Interviewer: The binder covers a patch of strands and adjoining loops, rich in threonine and dotted with hydrophobic side chains, on a Pelotomaculum amylopullulanase, possibly a single domain of it.

The target sequence is: MSLTWTAVTGATSYNVKRANTAGGSYTTLATIVTETNYSDTIITNGTTYYYVVTAVNANGESGNSNEVSVTPQEPQPGSPTVYRLQQTMLK

The starting minibinder is: SNYDYGKKFKGKKEQLAFYMGRQKKLANDIQKAGTKDKKALRKLLKESEDLLKAARKAAKAAKDKAHRRRLNKLAKTFKDARALPEEALAQ

Predicted starting complex, target first:
Amino acid sequence: MSLTWTAVTGATSYNVKRANTAGGSYTTLATIVTETNYSDTIITNGTTYYYVVTAVNANGESGNSNEVSVTPQEPQPGSPTVYRLQQTMLK
Amino acid sequence: SNYDYGKKFKGKKEQLAFYMGRQKKLANDIQKAGTKDKKALRKLLKESEDLLKAARKAAKAAKDKAHRRRLNKLAKTFKDARALPEEALAQ
Repeated sequence: MSLTWTAVTGATSYNVKRANTAGGSYTTLATIVTETNYSDTIITNGTTYYYVVTAVNANGESGNSNEVSVTPQEPQPGSPTVYRLQQTMLK
Repeated sequence: SNYDYGKKFKGKKEQLAFYMGRQKKLANDIQKAGTKDKKALRKLLKESEDLLKAARKAAKAAKDKAHRRRLNKLAKTFKDARALPEEALAQ
């Protein structure tokens, strides 16, 4: 999962935050991010994640950016091979 | 030996820089481990817990209110950092 954002004039760094609930309690994934992108590799397919970014300068931390959401999906698995499938009666 | 993770700092600026650098490295290492390197994730979970304890101890000892606030914010990032390895290890 990769995030990008527009640089904020005067920012020295950014914080990247994530929640499992829209508008919810954000956890901080990274601080002191000097780039305008970030990759989140700790994700579960089928779970919706909500991301915000804040800008930091000498005066402090900004409010949250717009929130973006993503629900990663697992690629469709190939068809399984079934060699024998039987319902066993009690013997 | 460790009110600040086995180090004695010259001042508030150096102490803060240490924890900020460790947070950045920890976040990067967690993302690098991803969901598959379970041994690395367990080690990083332990590091997150150790850094959380150290940062809280440092904040409790801090006499300057602004410095204590910054250390408490860093402690929260170490607390949040535990969630990512825990989630990945559950997969």

How do they meet?

Designer: The binder's first helix lies across target Ala30, Thr31 and Ile32 and reaches Tyr38, Asp40, Thr41 and Ile42. Its third helix follows the target strand from Thr27 to Leu29 toward Arg18 and Ile42. All structures and outcomes here are computed predictions, not measurements.

Interviewer: Each candidate is compared with the running best, initially the starting design. What does Glu87Lys do?

Designer: Binder Glu87, in the third helix, forms a salt bridge with target Arg18 and a hydrogen bond with target Tyr49. Lysine brings a predicted loss. The candidate has no reliable pose, but the charge reversal plausibly turns attraction to the arginine into repulsion.

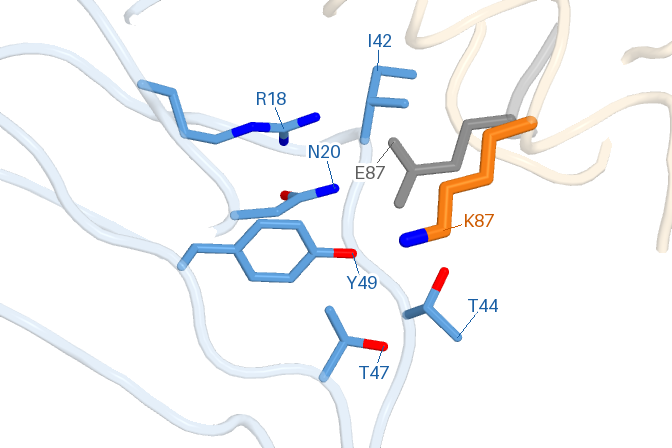
Glu87Lys is overlaid on the earlier pose near target Arg18 and Tyr49, with the old side chain gray, the new one orange and target residues blue. In every panel, a dashed line is a polar contact in that particular model; the text goes by what most predictions agree on, which may be fewer bonds.

Interviewer: And Leu84Gln, a turn back along that helix?

Designer: Binder Leu84 rests against target Leu29 and Ile42. The calculation disfavors glutamine and leaves the binder's placement uncertain. A polar amide is probably a poor partner for those hydrophobic side chains.

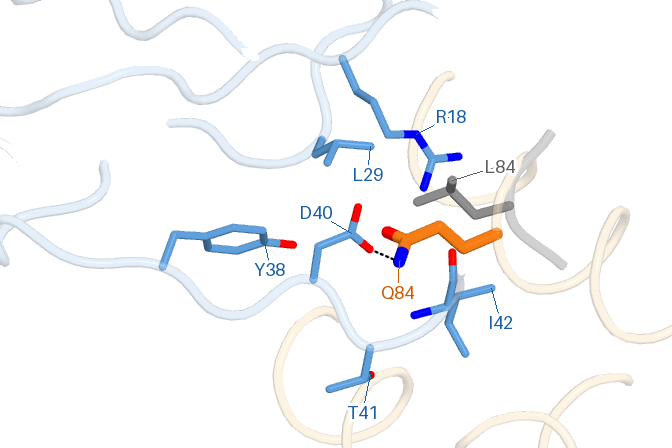
Leu84Gln is shown with target Leu29, Ile42 and their neighbors.

Interviewer: What about Asp80Glu with Leu84Arg?

Designer: Binder Asp80 touches target Thr27 and hydrogen-bonds to the Thr28 backbone, while binder Leu84 covers the hydrophobic patch. The pair gives a predicted loss, with no dependable pose. Arginine may bury a charge, and glutamate may overreach the backbone, but their effects cannot be separated.

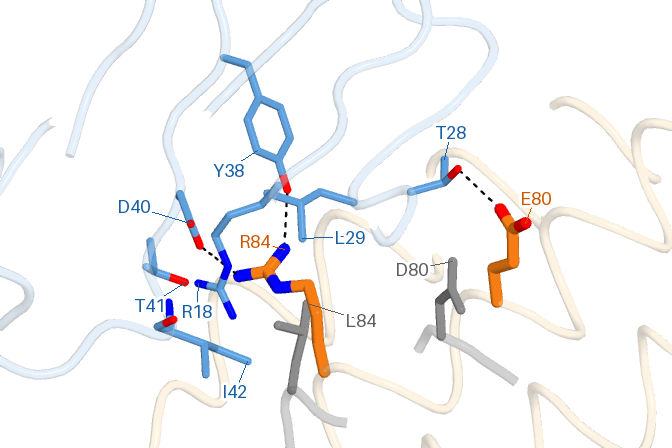
Leu84Arg and Asp80Glu appear beside target Arg18, Thr28, Leu29 and Ile42.

Interviewer: How does Ala81Gln fare?

Designer: Binder Ala81, also in the third helix, has no consistent contact with the target. Glutamine yields a predicted gain and enters the running best. It only grazes target Thr28 and Leu29, and binder Glu87 loses its hydrogen bond to target Tyr49. Longer reach toward the strand may help, though these contacts hardly explain the result.

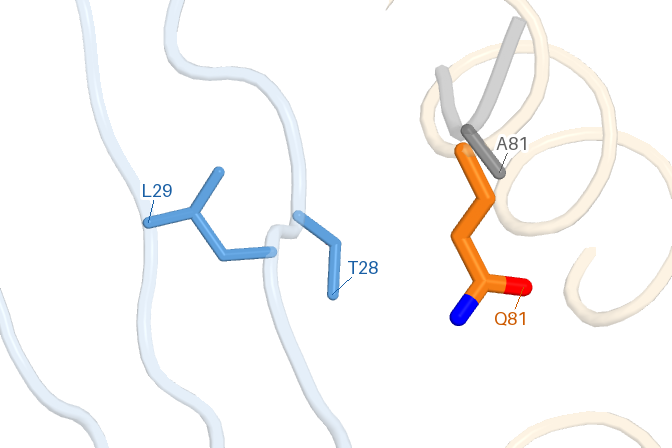
Ala81Gln is shown next to target Thr28 and Leu29.

Interviewer: With Gln81 carried forward, what comes of Met20Ile?

Designer: Binder Met20, in the first helix, leans on target Ile32. Isoleucine is disfavored by the calculation, and no clear pose emerges. It is still hydrophobic, so the problem may be shape: a shorter side chain, branched near the backbone, lacks methionine's flexible reach.

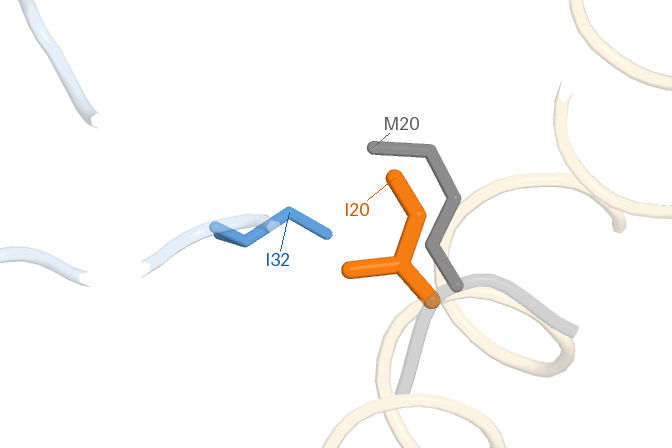
Met20Ile is drawn with target Ile32.

Interviewer: And Lys24Leu together with Gly34Leu?

Designer: Binder Lys24 lies against target Ile32 and hydrogen-bonds to its backbone. Binder Gly34, in the loop after the first helix, brushes target Thr41 and Ile42. The predicted loss is large, and the binder cannot be placed reliably. Leucine cannot supply lysine's hydrogen bond, and it may crowd the loop, so either substitution could be responsible.

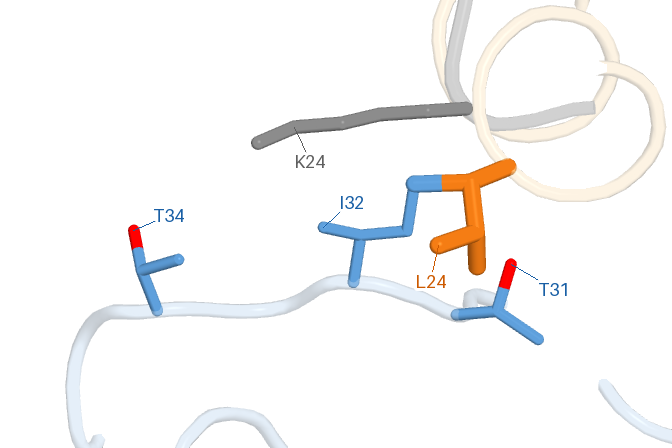
Lys24Leu is shown near target Thr31, Ile32 and Thr34.

Interviewer: What happens with Ala27Leu?

Designer: The methyl group of binder Ala27 meets target Ala30. Enlarging it produces a predicted loss without a trustworthy pose. The first helix probably passes too close to the strand here to accommodate leucine.

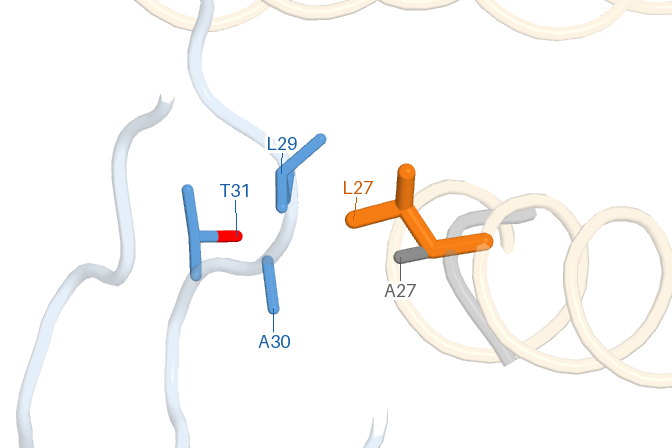
Ala27Leu appears with target Leu29, Ala30 and Thr31.

Interviewer: How about Ala40Gly with Thr77Asn?

Designer: Binder Ala40, in the second helix, makes no lasting target contact, while Thr77, in the third, touches target Thr28. The calculation favors this candidate, and both substitutions are kept. Asn77 retains the contact and adds a hydrogen bond to target Thr28. Gly40 stays out of the interface, and binder Thr35 loses contact with target Ile42. The new hydrogen bond is a plausible explanation, but neither substitution is tested alone.

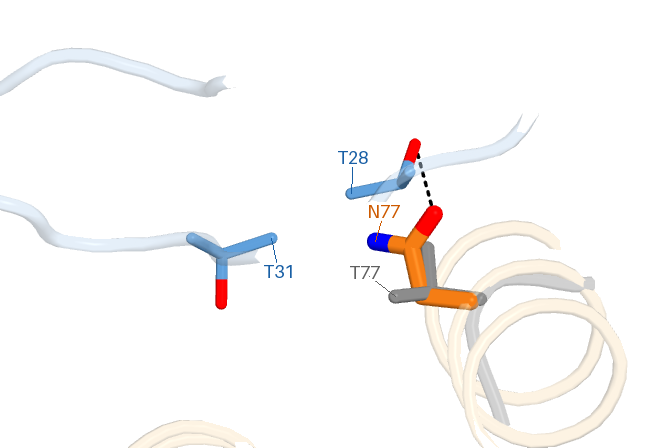
Thr77Asn is shown beside target Thr28 and Thr31.

Interviewer: On that running best, what do Gln23Glu and Ala27Ser do?

Designer: In the first helix, Gln23 hydrogen-bonds to target Thr31, and Ala27 sits against target Ala30. Together the substitutions cause a large predicted loss. Glu23 still bonds to and touches target Thr31, and Ser27 hydrogen-bonds to the target Leu29 backbone, but binder Asn77 loses its hold on target Thr28. A new bond on one helix may come at the expense of the other helix's fit.

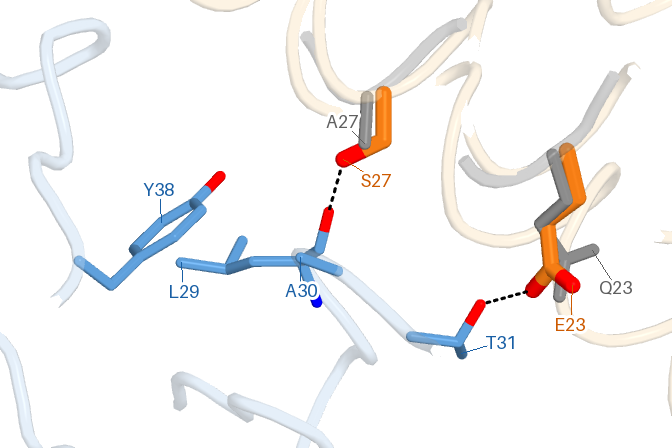
Ala27Ser and Gln23Glu are drawn with target Leu29, Ala30, Thr31 and Tyr38.

Interviewer: And Gln23Glu by itself?

Designer: This swaps the amide bonded to target Thr31 for a similarly sized carboxylate. It is disfavored by the calculation, though less than the pair, suggesting that serine adds its own cost there. Glu23 again bonds to and touches target Thr31, but binder Asp80 loses its packing and backbone hydrogen bond at target Thr28. The added charge may shift how the binder sits.

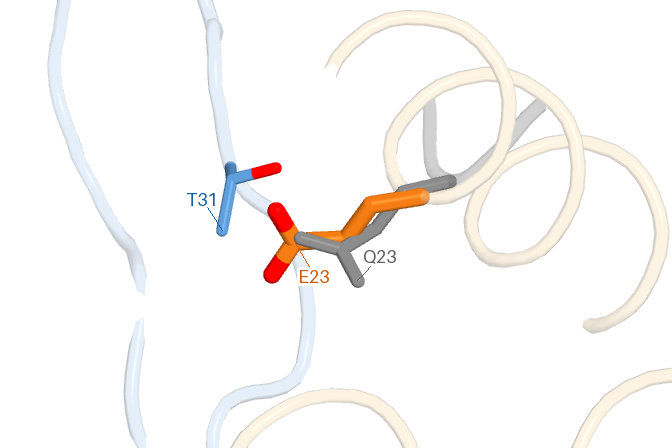
Gln23Glu is shown with target Thr31.

Interviewer: What does Asn77Arg bring?

Designer: Binder Asn77 both touches and hydrogen-bonds to target Thr28. Replacing it gives a predicted loss. Arginine lies against target Thr31 instead, while binder Asp80 parts from target Thr28 and binder Ala27 from target Ala30. The long side chain seems to unsettle an arrangement that suits a compact polar group.

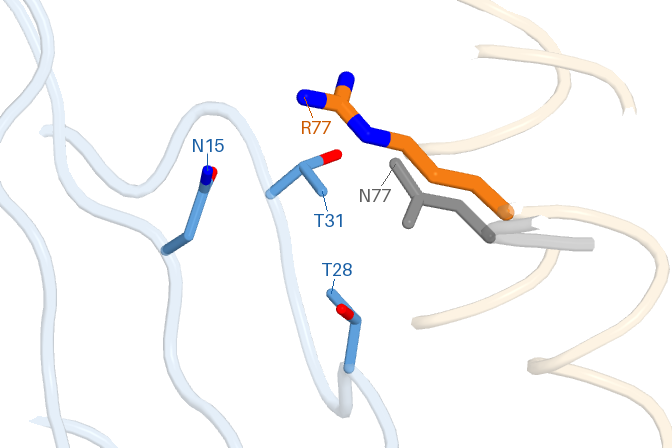
Asn77Arg appears among target Asn15, Thr28 and Thr31.

Interviewer: What about Lys24Arg combined with Gln31Ala?

Designer: Binder Lys24 holds target Ile32. Binder Gln31, late in the first helix, nestles against target Tyr38 and Asp40 and hydrogen-bonds to them and to Thr41. The calculation strongly disfavors this candidate and offers no credible pose. Alanine cannot maintain that side-chain network, a likely cost, although arginine may contribute too.

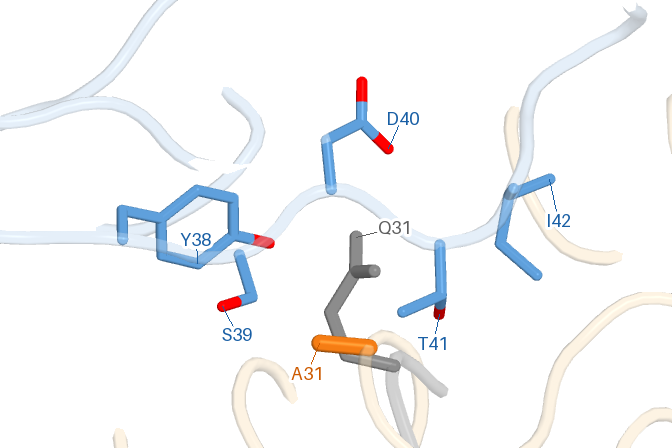
Gln31Ala is shown with target Tyr38, Asp40, Thr41 and adjacent residues.

Interviewer: And Lys76Tyr with Glu87Ile?

Designer: Both are in the third helix, where Lys76 skims target Tyr26 and Glu87, in this running best, engages target Arg18 and Tyr49. A large predicted loss follows, with the pose unresolved. Isoleucine cannot form the salt bridge, which fits the Glu87Lys result, but the new tyrosine's share is unknown.

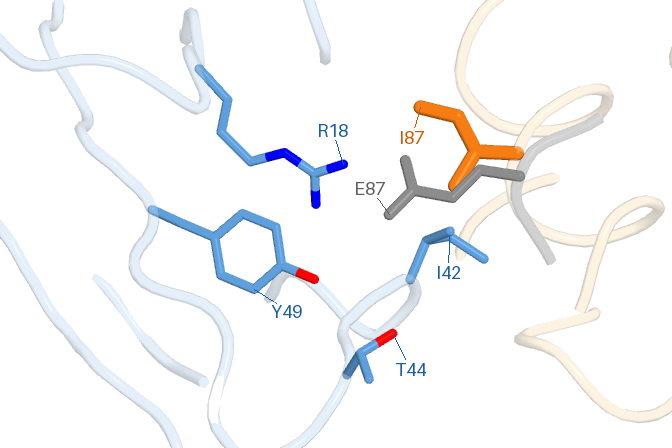
Glu87Ile is drawn near target Arg18, Ile42, Thr44 and Tyr49.

Interviewer: How do Met20Ser and Asp80Ser fare?

Designer: Binder Met20 covers target Ile32, and binder Asp80 contacts target Thr27 and Thr28, bonding to the latter's backbone. The serines are disfavored by the calculation. Ser20 makes only glancing contact with target Thr31 and Ile32. Ser80 keeps the backbone bond and the Thr27 contact but no longer packs against target Thr28. Both may simply cover too little surface.

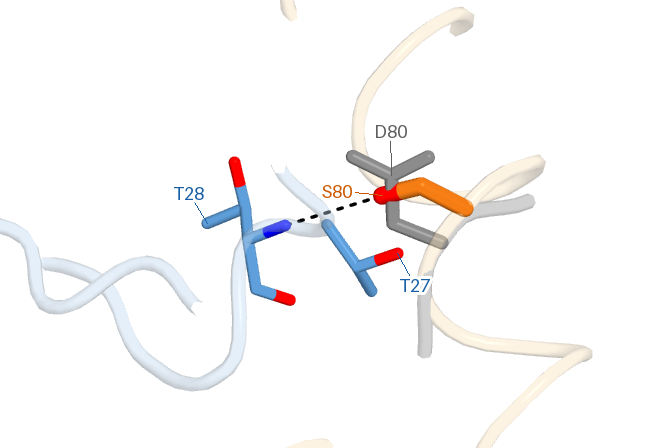
Asp80Ser is shown beside target Thr27 and Thr28.

Interviewer: What comes of Gly34Ala?

Designer: This binder loop glycine lies just within reach of target Thr41 and Ile42. Adding a methyl group brings a large predicted loss and leaves no convincing pose. There may be no room for a side chain, or the loop may need backbone angles that favor glycine. Either would also fit the earlier candidate carrying leucine here.

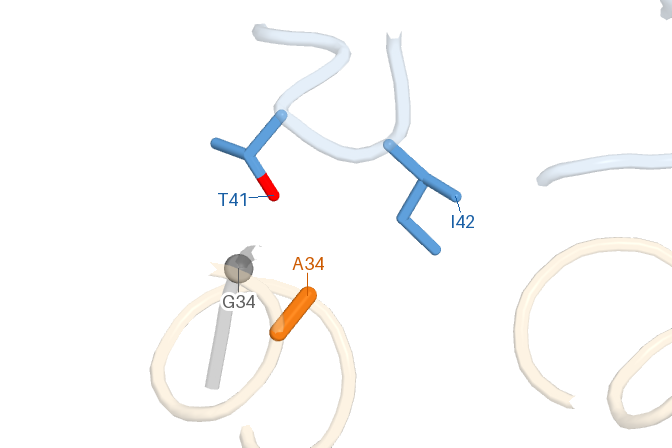
Gly34Ala appears next to target Thr41 and Ile42.

Interviewer: And Pro85Ala with Glu86Lys?

Designer: Neither of these third-helix residues has a steady contact with the target. The result is a large predicted gain, and both substitutions join the running best. The new residues also stay clear of the target, but binder Lys76 now hydrogen-bonds to the target Tyr26 backbone, and binder Gln81 to the backbone of target Thr28 and Leu29. Binder Ala27, Ile30 and Asp80 give up packing against target Ala30, Ile42 and Thr28, respectively. Proline interrupts a helix's internal hydrogen bonding, so its removal may let this helix lie better along the strand. The charge reversal could also matter, and nothing separates the two.

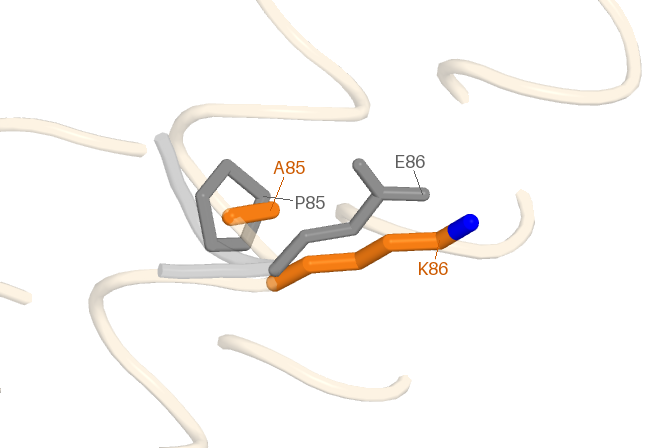
Pro85Ala and Glu86Lys are shown with no target residue close enough to draw.

Interviewer: From there, what do Lys24Asn and Leu84Ile do?

Designer: Binder Lys24 touches target Ile32 and bonds to its backbone, while binder Leu84 rests on target Leu29 and Ile42. The calculation disfavors the pair. Asn24 keeps the packing but loses the hydrogen bond, perhaps for lack of reach. Ile84 keeps leucine's partners and adds target Thr27, though its branching may suit a helix less well. Either could account for the outcome.

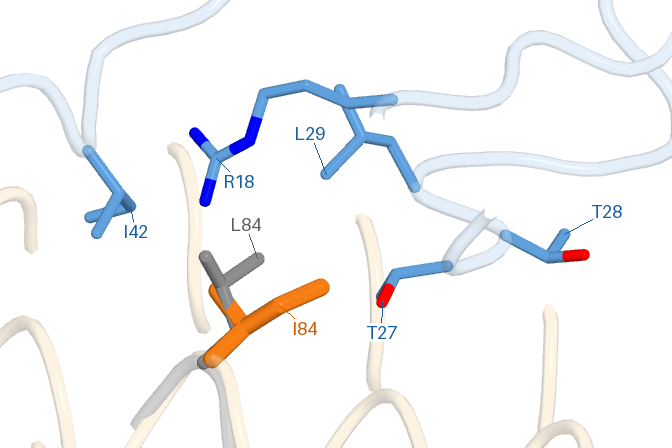
Leu84Ile is drawn with target Thr27, Leu29, Ile42 and nearby residues.

Interviewer: Which design is best overall?

Designer: The one carrying Ala40Gly, Thr77Asn, Ala81Gln, Pro85Ala and Glu86Lys. It shows a large predicted gain over the start, with a confidently modelled interface.

Its sequence is: SNYDYGKKFKGKKEQLAFYMGRQKKLANDIQKAGTKDKKGLRKLLKESEDLLKAARKAAKAAKDKAHRRRLNKLAKNFKDQRALAKEALAQ

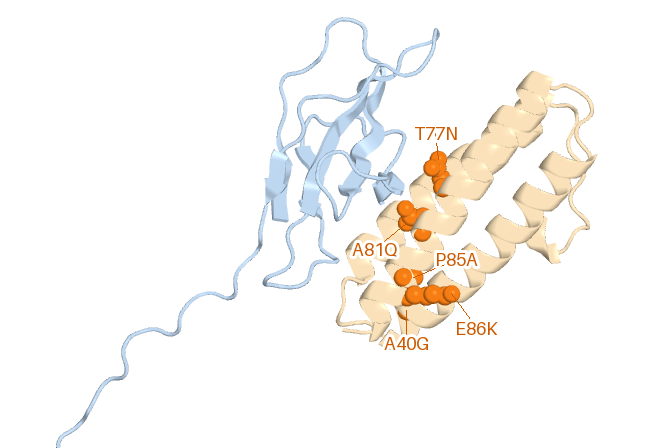
The final complex shows the target in pale blue and the binder in pale orange, with side chains that differ from the start as orange spheres.

Interviewer: What does this target want from a binder?

Designer: The predictions favor a third helix that offers hydrogen bonds along target Tyr26 to Leu29, largely to the backbone, through binder Lys76, a compact Asn77, Asp80 and a longer Gln81. Beside them, they favor hydrophobic Leu84 against target Leu29 and Ile42, and acidic Glu87 facing target Arg18. Alanine and lysine at binder positions 85 and 86 are favored as a pair, apparently through an indirect effect.

On the first helix, they favor flexible, hydrophobic Met20 and a long hydrogen-bond donor, Lys24, at target Ile32, with neutral amides at Gln23 for target Thr31 and at Gln31 for target Tyr38, Asp40 and Thr41. The case for binder positions 24, 31, 76 and 80 rests on contacts and paired substitutions, so it is less certain.

Within the binder, the predictions argue against bulk at 27, replacing Gly34, a negative charge at 23, arginine at 77, polar groups at 84 and removing the acid at 87.